# Reading a minibinder's interface with RelE, change by change

The target is the bacterial addiction module toxin RelE.

Target sequence: MTMNFDEVPEFQKELKRLAKKYKSLHDDLQEFRNVVSAVPLGNSKHFNVITKTEVLHIVKARLFCRYLKGASLRIIYAYFEQTLHIEFIELYYKGDKESEDNSRIKEYLINHQN

Starting binder sequence: DDEFEEMEEYFRDLIEALRQKLERLKARGSSEENREEIRRIERVLRRLERRFREWLEWRRRRQ

Here is the predicted structure of the unmutated complex.
Amino acid sequence: MTMNFDEVPEFQKELKRLAKKYKSLHDDLQEFRNVVSAVPLGNSKHFNVITKTEVLHIVKARLFCRYLKGASLRIIYAYFEQTLHIEFIELYYKGDKESEDNSRIKEYLINHQN
Amino acid sequence: DDEFEEMEEYFRDLIEALRQKLERLKARGSSEENREEIRRIERVLRRLERRFREWLEWRRRRQ
């Protein structure tokens, strides 16, 4: 069984912008995908389940960035356990904003309540 | 200092989570799908351990 990955359009824009500043970011994201394929909920310290529904978990995690030498990037994703699918929702640097955009998460949940 | 300790915990906790997943898979029956998953996780673990060692070396030079 192989985990499938998708990205919402806003995540794609954020990734493109941040990758211009942090040159390792595409490789870092690939390693993150490899890790969460094996352990989709990670552990409770560095992976925070914001919301759980009957069909998905919304998870906020730290993303290690080799260029930054730390985990000051934040990544939000939806994990669909039944279908082995992860969709990336938001990516940000903690220095640029204090927290994730709850409106985007709420809108995502409304659109995926099945 | 706090951030360095948090990063060390980050790596150690993820490495441990992957090791536990690997041990559970190894304890199950032997199928080709299971062996392929074991190999995949072993590769992920090796790359993560390498990144952790590189980060520790970088941190050592900063102290």

All the structures and binding outcomes here are computed predictions, not measurements.

## Around the target's N-terminus and its loop from Val39 to His46

The first candidate is Glu37Thr, in the binder's second helix, where the glutamate only grazes the target's Met1. With this change, the binder is predicted to hold the target about as firmly as before. Thr37 finds no lasting partner, which suggests there is little at stake here. The starting design remains the running best.

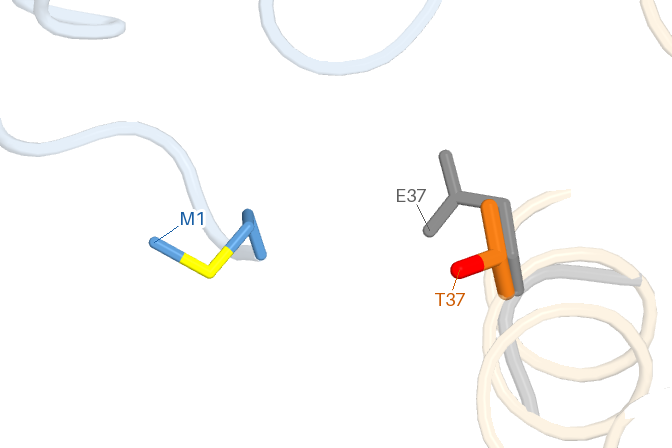
Glu37Thr beside the target's Met1, with the old side chain in gray, the new one in orange and the target in blue. Here and below, any dashes link polar atoms that lie close in one sampled model; only those that persist from model to model count as bonds in the text.

Next is Ala17Phe, in the binder's first helix. The alanine sits just within reach of the target's Val39 and Gly42. When the change is introduced into the running best, predicted binding is greatly weakened, and it is dropped.

The new ring does lie against the target's Val39, Gly42 and Asn43, and contacts appear farther away, including binder Phe4 on target Lys69. However, the binder's Tyr10, Leu14 and Arg51 lose their packing on the target's Phe64, Phe47 and Arg66, respectively. A likely reading is that the ring is too bulky for the space beside this loop and shifts the binder off its seat.

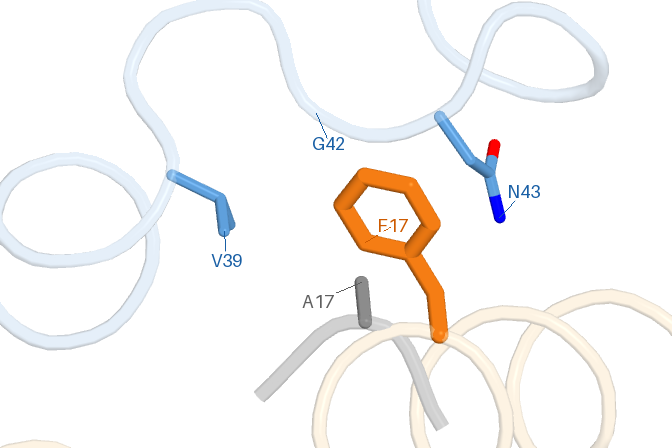
Ala17Phe with the target's Val39, Gly42 and Asn43.

Glu9Gln takes the charge off a first-helix residue that forms a salt bridge with the target's Lys45. Where this change is made, the binder's predicted affinity is preserved, and the running best keeps Glu9. The glutamine only brushes the target's Lys45 and His46. The bridge seems to be worth little, as is common when water can solvate both partners.

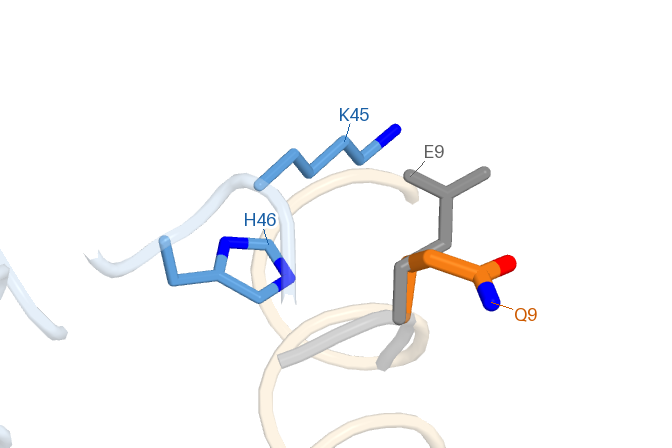
Glu9Gln with the target's Lys45 and His46.

One turn along the helix, Asp13Tyr replaces an aspartate that rests against the target's His46 and hydrogen bonds to it. The change has a neutral influence on modelled binding and is not kept. Tyr13 instead hydrogen bonds to the backbone of the target's Asn43 and leans on Ser44, while binder Glu6 gains a salt bridge to target Lys45. This looks like a trade between interactions of similar value.

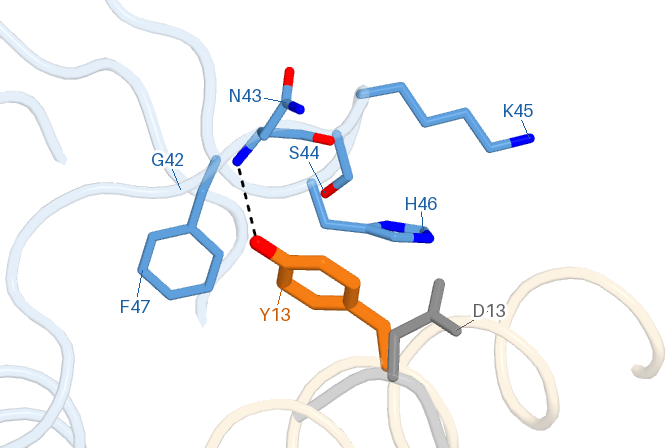
Asp13Tyr alongside the target's residues from Gly42 to Phe47.

## The patch around the target's Phe64

Met7Thr shortens a first-helix side chain that lies across the target's Phe64, Gly70 and Ala71. For this candidate, the predicted binding verdict is favorable, and it becomes the running best.

Thr7 still sits against the target's Phe64 and Gly70, and it adds a hydrogen bond to the backbone of Ala71. Elsewhere, binder Glu6 gains a salt bridge with target Lys94, and binder Arg51 switches from the target's Asp28 to Glu31. Threonine plausibly suits a spot where an aromatic ring adjoins exposed loop backbone, since it offers a methyl group for packing and a hydroxyl for hydrogen bonding. It also has less flexibility to lose on binding than methionine.

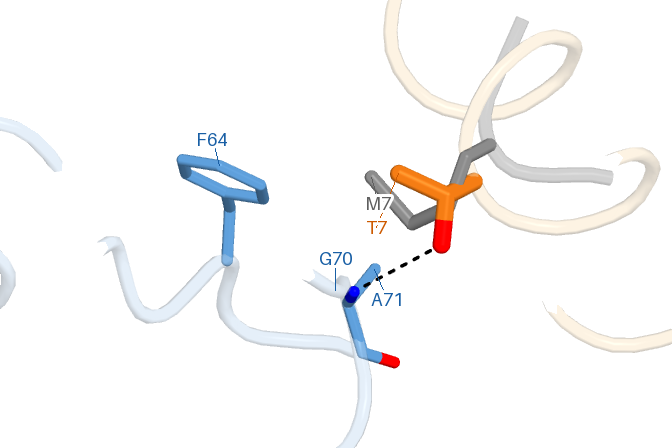
Met7Thr with the target's Phe64, Gly70 and Ala71.

With Thr7 carried forward, the next change is Arg51Thr in the second helix. The arginine pairs with the target's Glu31, but also presses against the similarly charged target Arg66. With threonine here, the binder is expected to grip the target just as firmly, so Arg51 stays. Thr51 contacts the target's Phe64 and hydrogen bonds to Arg66. Those contacts and the relief from charge repulsion may roughly pay for the lost salt bridge.

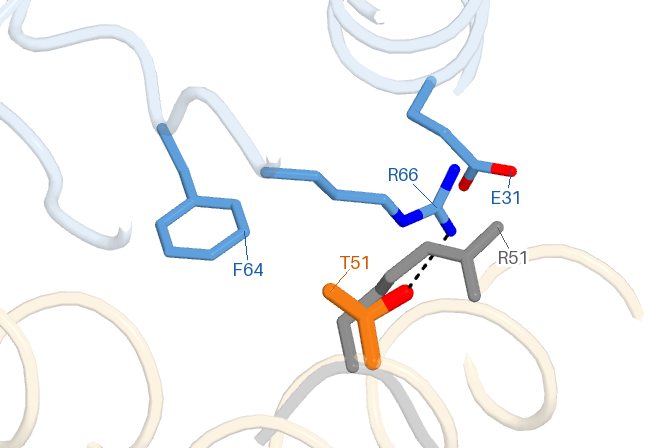
Arg51Thr with the target's Glu31, Phe64 and Arg66.

## The binder's charged rim

Glu9Asp keeps the charge but shortens the side chain that pairs with the target's Lys45. When it is introduced into the running best, predicted binding is essentially unchanged, and it is not adopted. Asp9 makes the same salt bridge, so the flexible lysine can apparently accommodate either length.

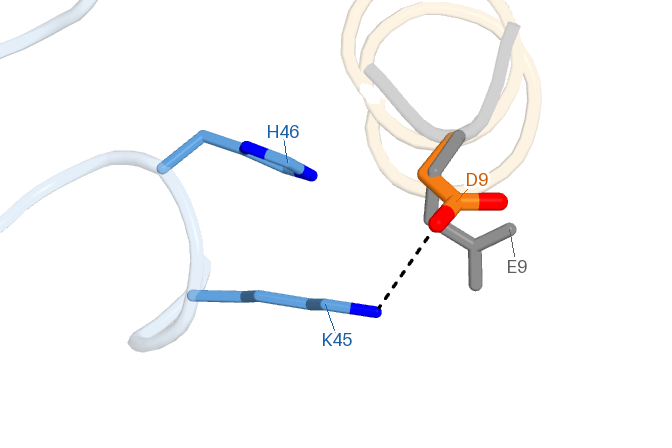
Glu9Asp with the target's Lys45 and His46.

Glu37Asp shortens another binder glutamate, one with no stable target contact in the running best. Computed affinity holds level, and Glu37 stays. The aspartate has no partner either. Binder Glu33 picks up a hydrogen bond to the backbone of target Met1, but a bond to a chain end, which is often mobile, may count for little.

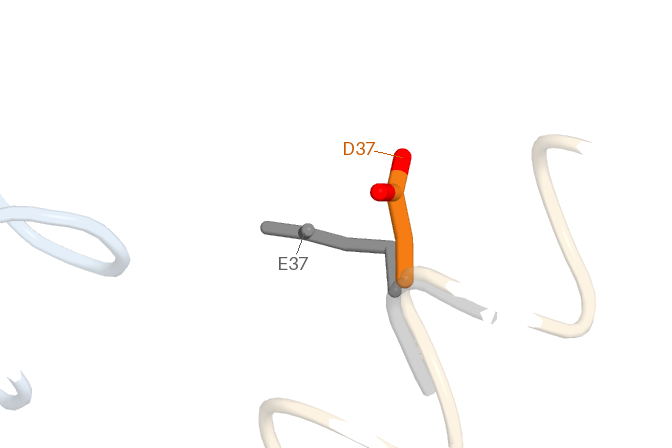
Glu37Asp on the binder, with no target residue close enough to be drawn.

Glu6Trp puts a large aromatic group in the first helix, in place of a glutamate that forms salt bridges with the target's Arg62 and Lys94. Its influence on predicted binding is neutral, and it is set aside. Trp6 spreads over the target's Lys45, His46 and Arg62. Meanwhile, binder Arg51 moves from target Glu31 back to Asp28, and binder Glu54 pairs with target Arg66. Aromatic rings often sit well against basic side chains, so the packing may substitute for the lost charge pairing.

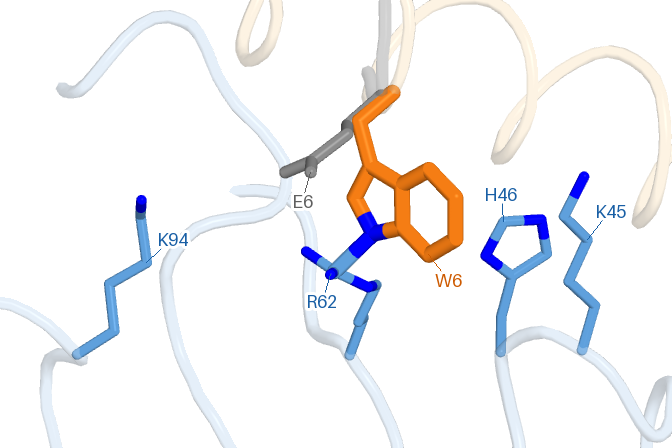
Glu6Trp with the target's Lys45, His46, Arg62 and Lys94.

Arg40Gln removes a positive charge from the second helix, at a residue with no consistent contact to the target. The computed verdict on binding is neutral, and the running best is unchanged. Gln40 does not engage the target either, so probably nothing of value is lost or gained.

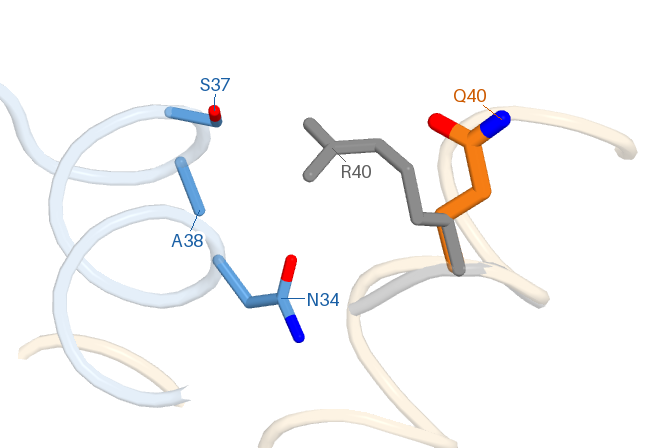
Arg40Gln near the target's Asn34, Ser37 and Ala38.

Glu9Val swaps the salt-bridge partner of the target's Lys45 for a small, branched hydrophobic residue. With valine, the binder's modelled hold on the target is about the same, and the change is left behind. Val9 makes only glancing contact with the target's His46. Glutamate, glutamine, aspartate and valine all fare alike here, which is good reason to think this salt bridge is dispensable.

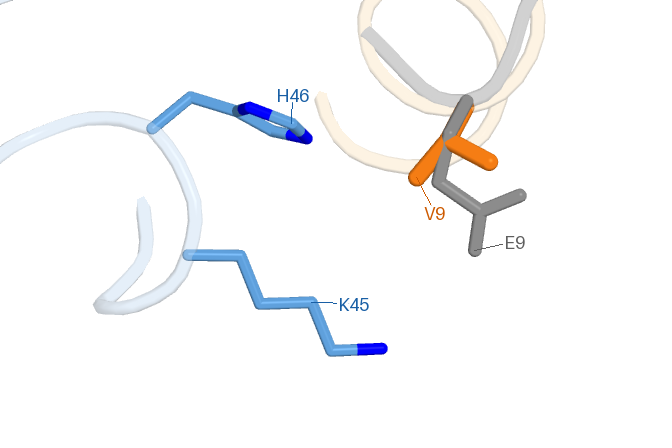
Glu9Val with the target's Lys45 and His46.

## Along the target helix bearing Glu31 and Ala38

Lys21Glu reverses the charge of a first-helix residue that hydrogen bonds to the backbone of the target's Ala38. Introduced into the running best, it leaves predicted binding much as it was, so Lys21 is retained. Glutamate cannot donate that hydrogen bond and instead rests on the target's Val39. Neither the bond nor the sign of the charge appears decisive.

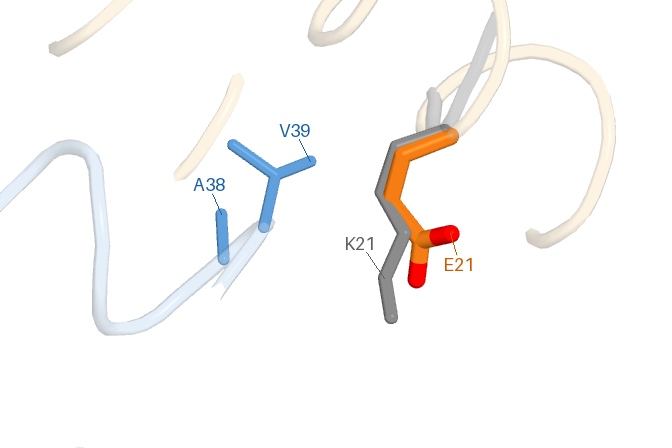
Lys21Glu with the target's Ala38 and Val39.

Arg47Tyr changes a second-helix arginine that both lies along the target's Glu31 and forms a salt bridge with it. Where this change is made, predicted affinity falls, and the candidate is discarded.

Tyr47 still touches the target's Glu31 but offers it no countercharge. Binder Ile41 also loses its packing on target Ala38, although binder Leu48 settles onto target Val35. The simplest inference is that this acidic part of the target needs a positive partner, with the shift in packing perhaps adding to the cost. Compare binder position 9: salt bridges that look alike in a model can differ a good deal in apparent value.

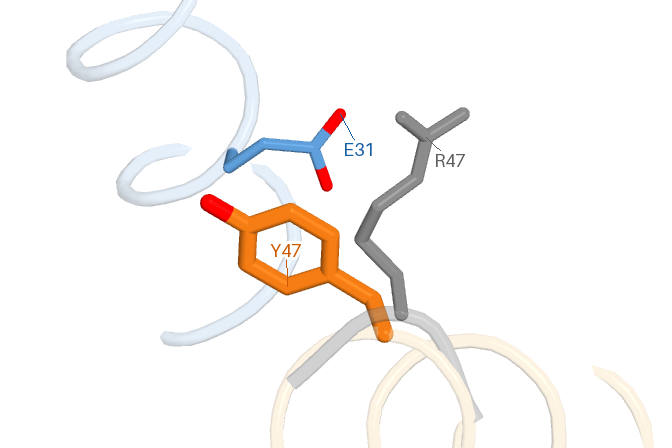
Arg47Tyr with the target's Glu31.

Glu49Lys reverses a charge two residues along, where the glutamate has no regular partner on the target. The change neither favors nor disfavors modelled binding, and it is not carried forward. Lys49 also stays clear of the target, which suggests that extra positive charge on this helix does little without something to pair with.

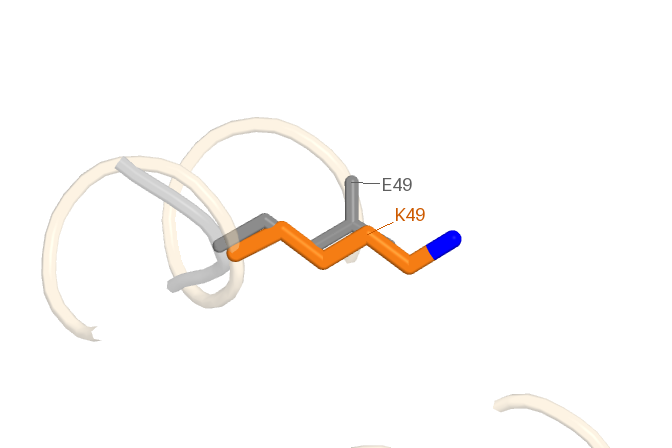
Glu49Lys on the binder, with no target residue near enough to show.

## The flanks of the binding face

Back in the first helix, Glu6Phe removes the glutamate's salt bridges to the target's Arg62 and Lys94. The predicted verdict is neutral, and Glu6 remains. Phe6 lies against the target's Arg62, and binder Arg51 regains its bridge to target Asp28. As with tryptophan, a ring seems to serve this basic patch about as well as a carboxylate does.

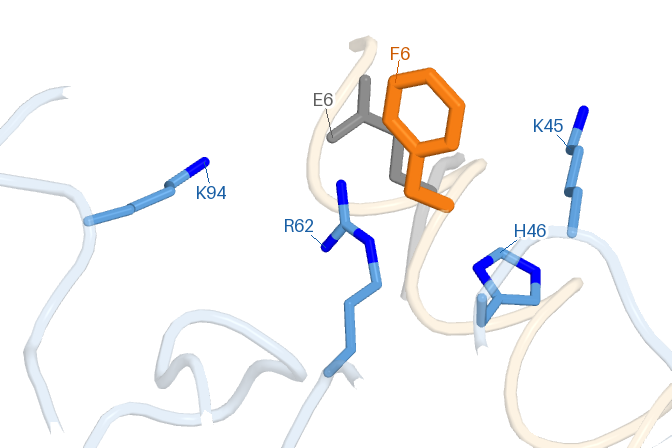
Glu6Phe with the target's Lys45, His46, Arg62 and Lys94.

Arg40His replaces the second-helix arginine that makes no persistent target contact. With histidine, the binder is predicted to hold on just as firmly, and the running best stands. His40 does reach the target, packing against Asn34 and hydrogen bonding to its backbone. The new contacts do not explain the flat result, though an exposed hydrogen bond may simply replace one made to water.

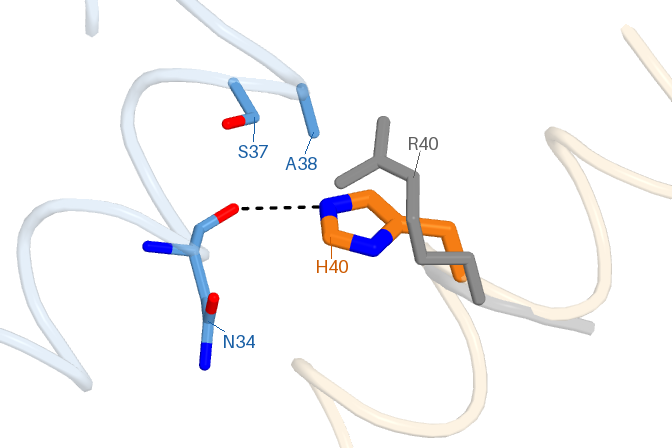
Arg40His near the target's Asn34, Ser37 and Ala38.

Asp13Leu exchanges a charged first-helix residue for a nonpolar one of similar shape. In the running best, the aspartate touches the target's Ser44 and His46 and hydrogen bonds to the histidine. When leucine is introduced, predicted binding is improved, and the candidate carrying both Thr7 and Leu13 becomes the running best.

Leu13 nestles against the target's Asn43 and Lys45, and the polar network rearranges. Binder Glu6 now hydrogen bonds to target His46 and gives up its bridge to target Lys94, while the binder's Glu3 and Arg51 gain salt bridges with the target's Arg62 and Asp28, respectively. The benefit could come from that rearrangement, or from no longer holding a carboxylate against the loop. Tyrosine also removes the charge without a predicted gain, although it is much bulkier and was tried before Thr7 was present.

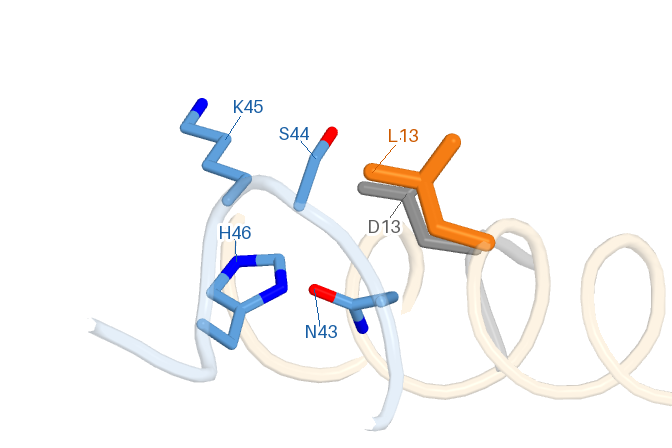
Asp13Leu with the target's Asn43, Ser44, Lys45 and His46.

Leu48Phe enlarges a second-helix residue that only skims the target's Val35. Where this change is made, expected affinity is maintained, and Leu48 is kept. Phe48 makes fuller contact, against the target's Glu31 and Val35. There seems to be room for a ring here, but no clear reward for filling the space.

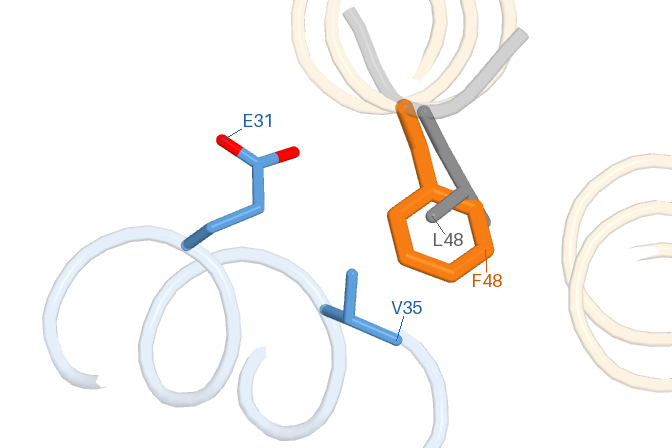
Leu48Phe with the target's Glu31 and Val35.

Leu13Gly strips away the binder side chain that rests on the target's Asn43 and Lys45. The change has a neutral influence on predicted binding, and the running best keeps Leu13. Gly13 scarcely reaches the target's Asn43. Binder Glu9 also loses its packing on the target's Lys45 and His46, and binder Arg51 loses its bridge to target Asp28.

Since glycine does about as well, leucine's own packing is unlikely to be the main source of its advantage over aspartate. One reading that fits every variant here is that the target's loop prefers an uncharged neighbor, with tyrosine's bulk cancelling the benefit. The contacts alone do not settle it.

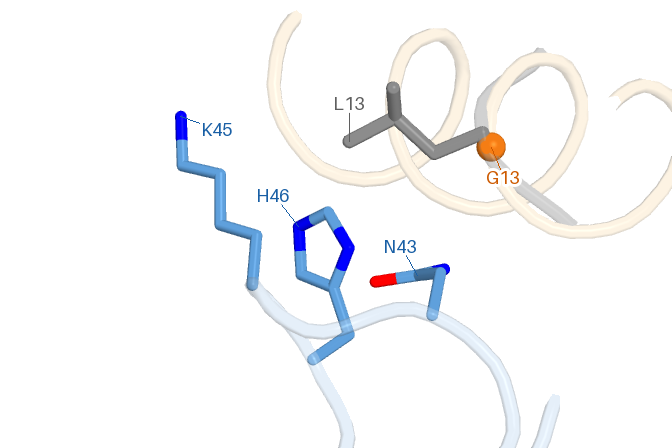
Leu13Gly with the target's Asn43, Lys45 and His46.

## The interface as a whole

The best design overall carries Met7Thr and Asp13Leu. It is predicted to bind far better than the starting design, and its interface is modelled with confidence.

Final binder sequence: DDEFEETEEYFRLLIEALRQKLERLKARGSSEENREEIRRIERVLRRLERRFREWLEWRRRRQ

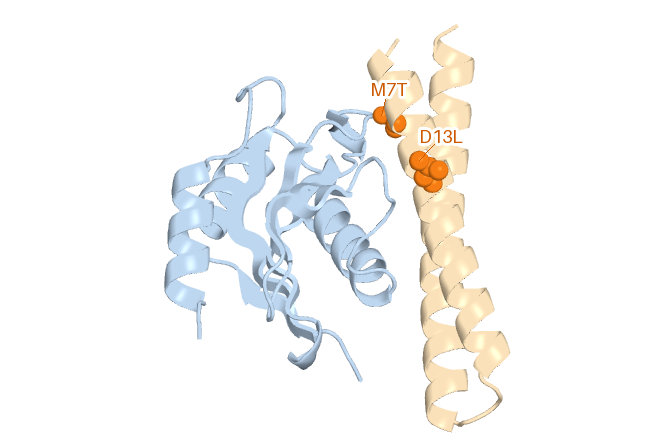
The whole final complex, with the target in pale blue, the binder in pale orange and the side chains changed by Met7Thr and Asp13Leu as orange spheres.

In the models, RelE is held through a largely hydrophobic face spanning both binder helices. The binder's Tyr10, Phe11 and Trp55 gather around the target's Phe64, with Tyr10 hydrogen bonding to the backbone of target Arg62 and Trp55 to that of target Lys69. Binder Trp58 also covers that lysine. The binder's Leu14, Leu18, Ile41 and Val44 meet the surface formed by the target's Val35, Ala38, Val39 and Phe47. None of these binder residues is varied here, so their importance is inferred from their contacts.

Around that core, the predictions favor threonine over methionine at binder position 7, where a short side chain can both pack and hydrogen bond to the target's backbone. At position 13 they favor an uncharged residue of modest size, with leucine and glycine doing about equally well. At position 47 they favor keeping arginine opposite the target's Glu31. Binder positions 6, 9, 21, 37, 40, 48, 49 and 51 tolerate the replacements tried, making them reasonable places to adjust charge or solubility.

The predictions argue against a bulky ring at binder position 17, where alanine fits beside the target's Val39 and Gly42, and against trading the positive charge at position 47 for aromatic packing.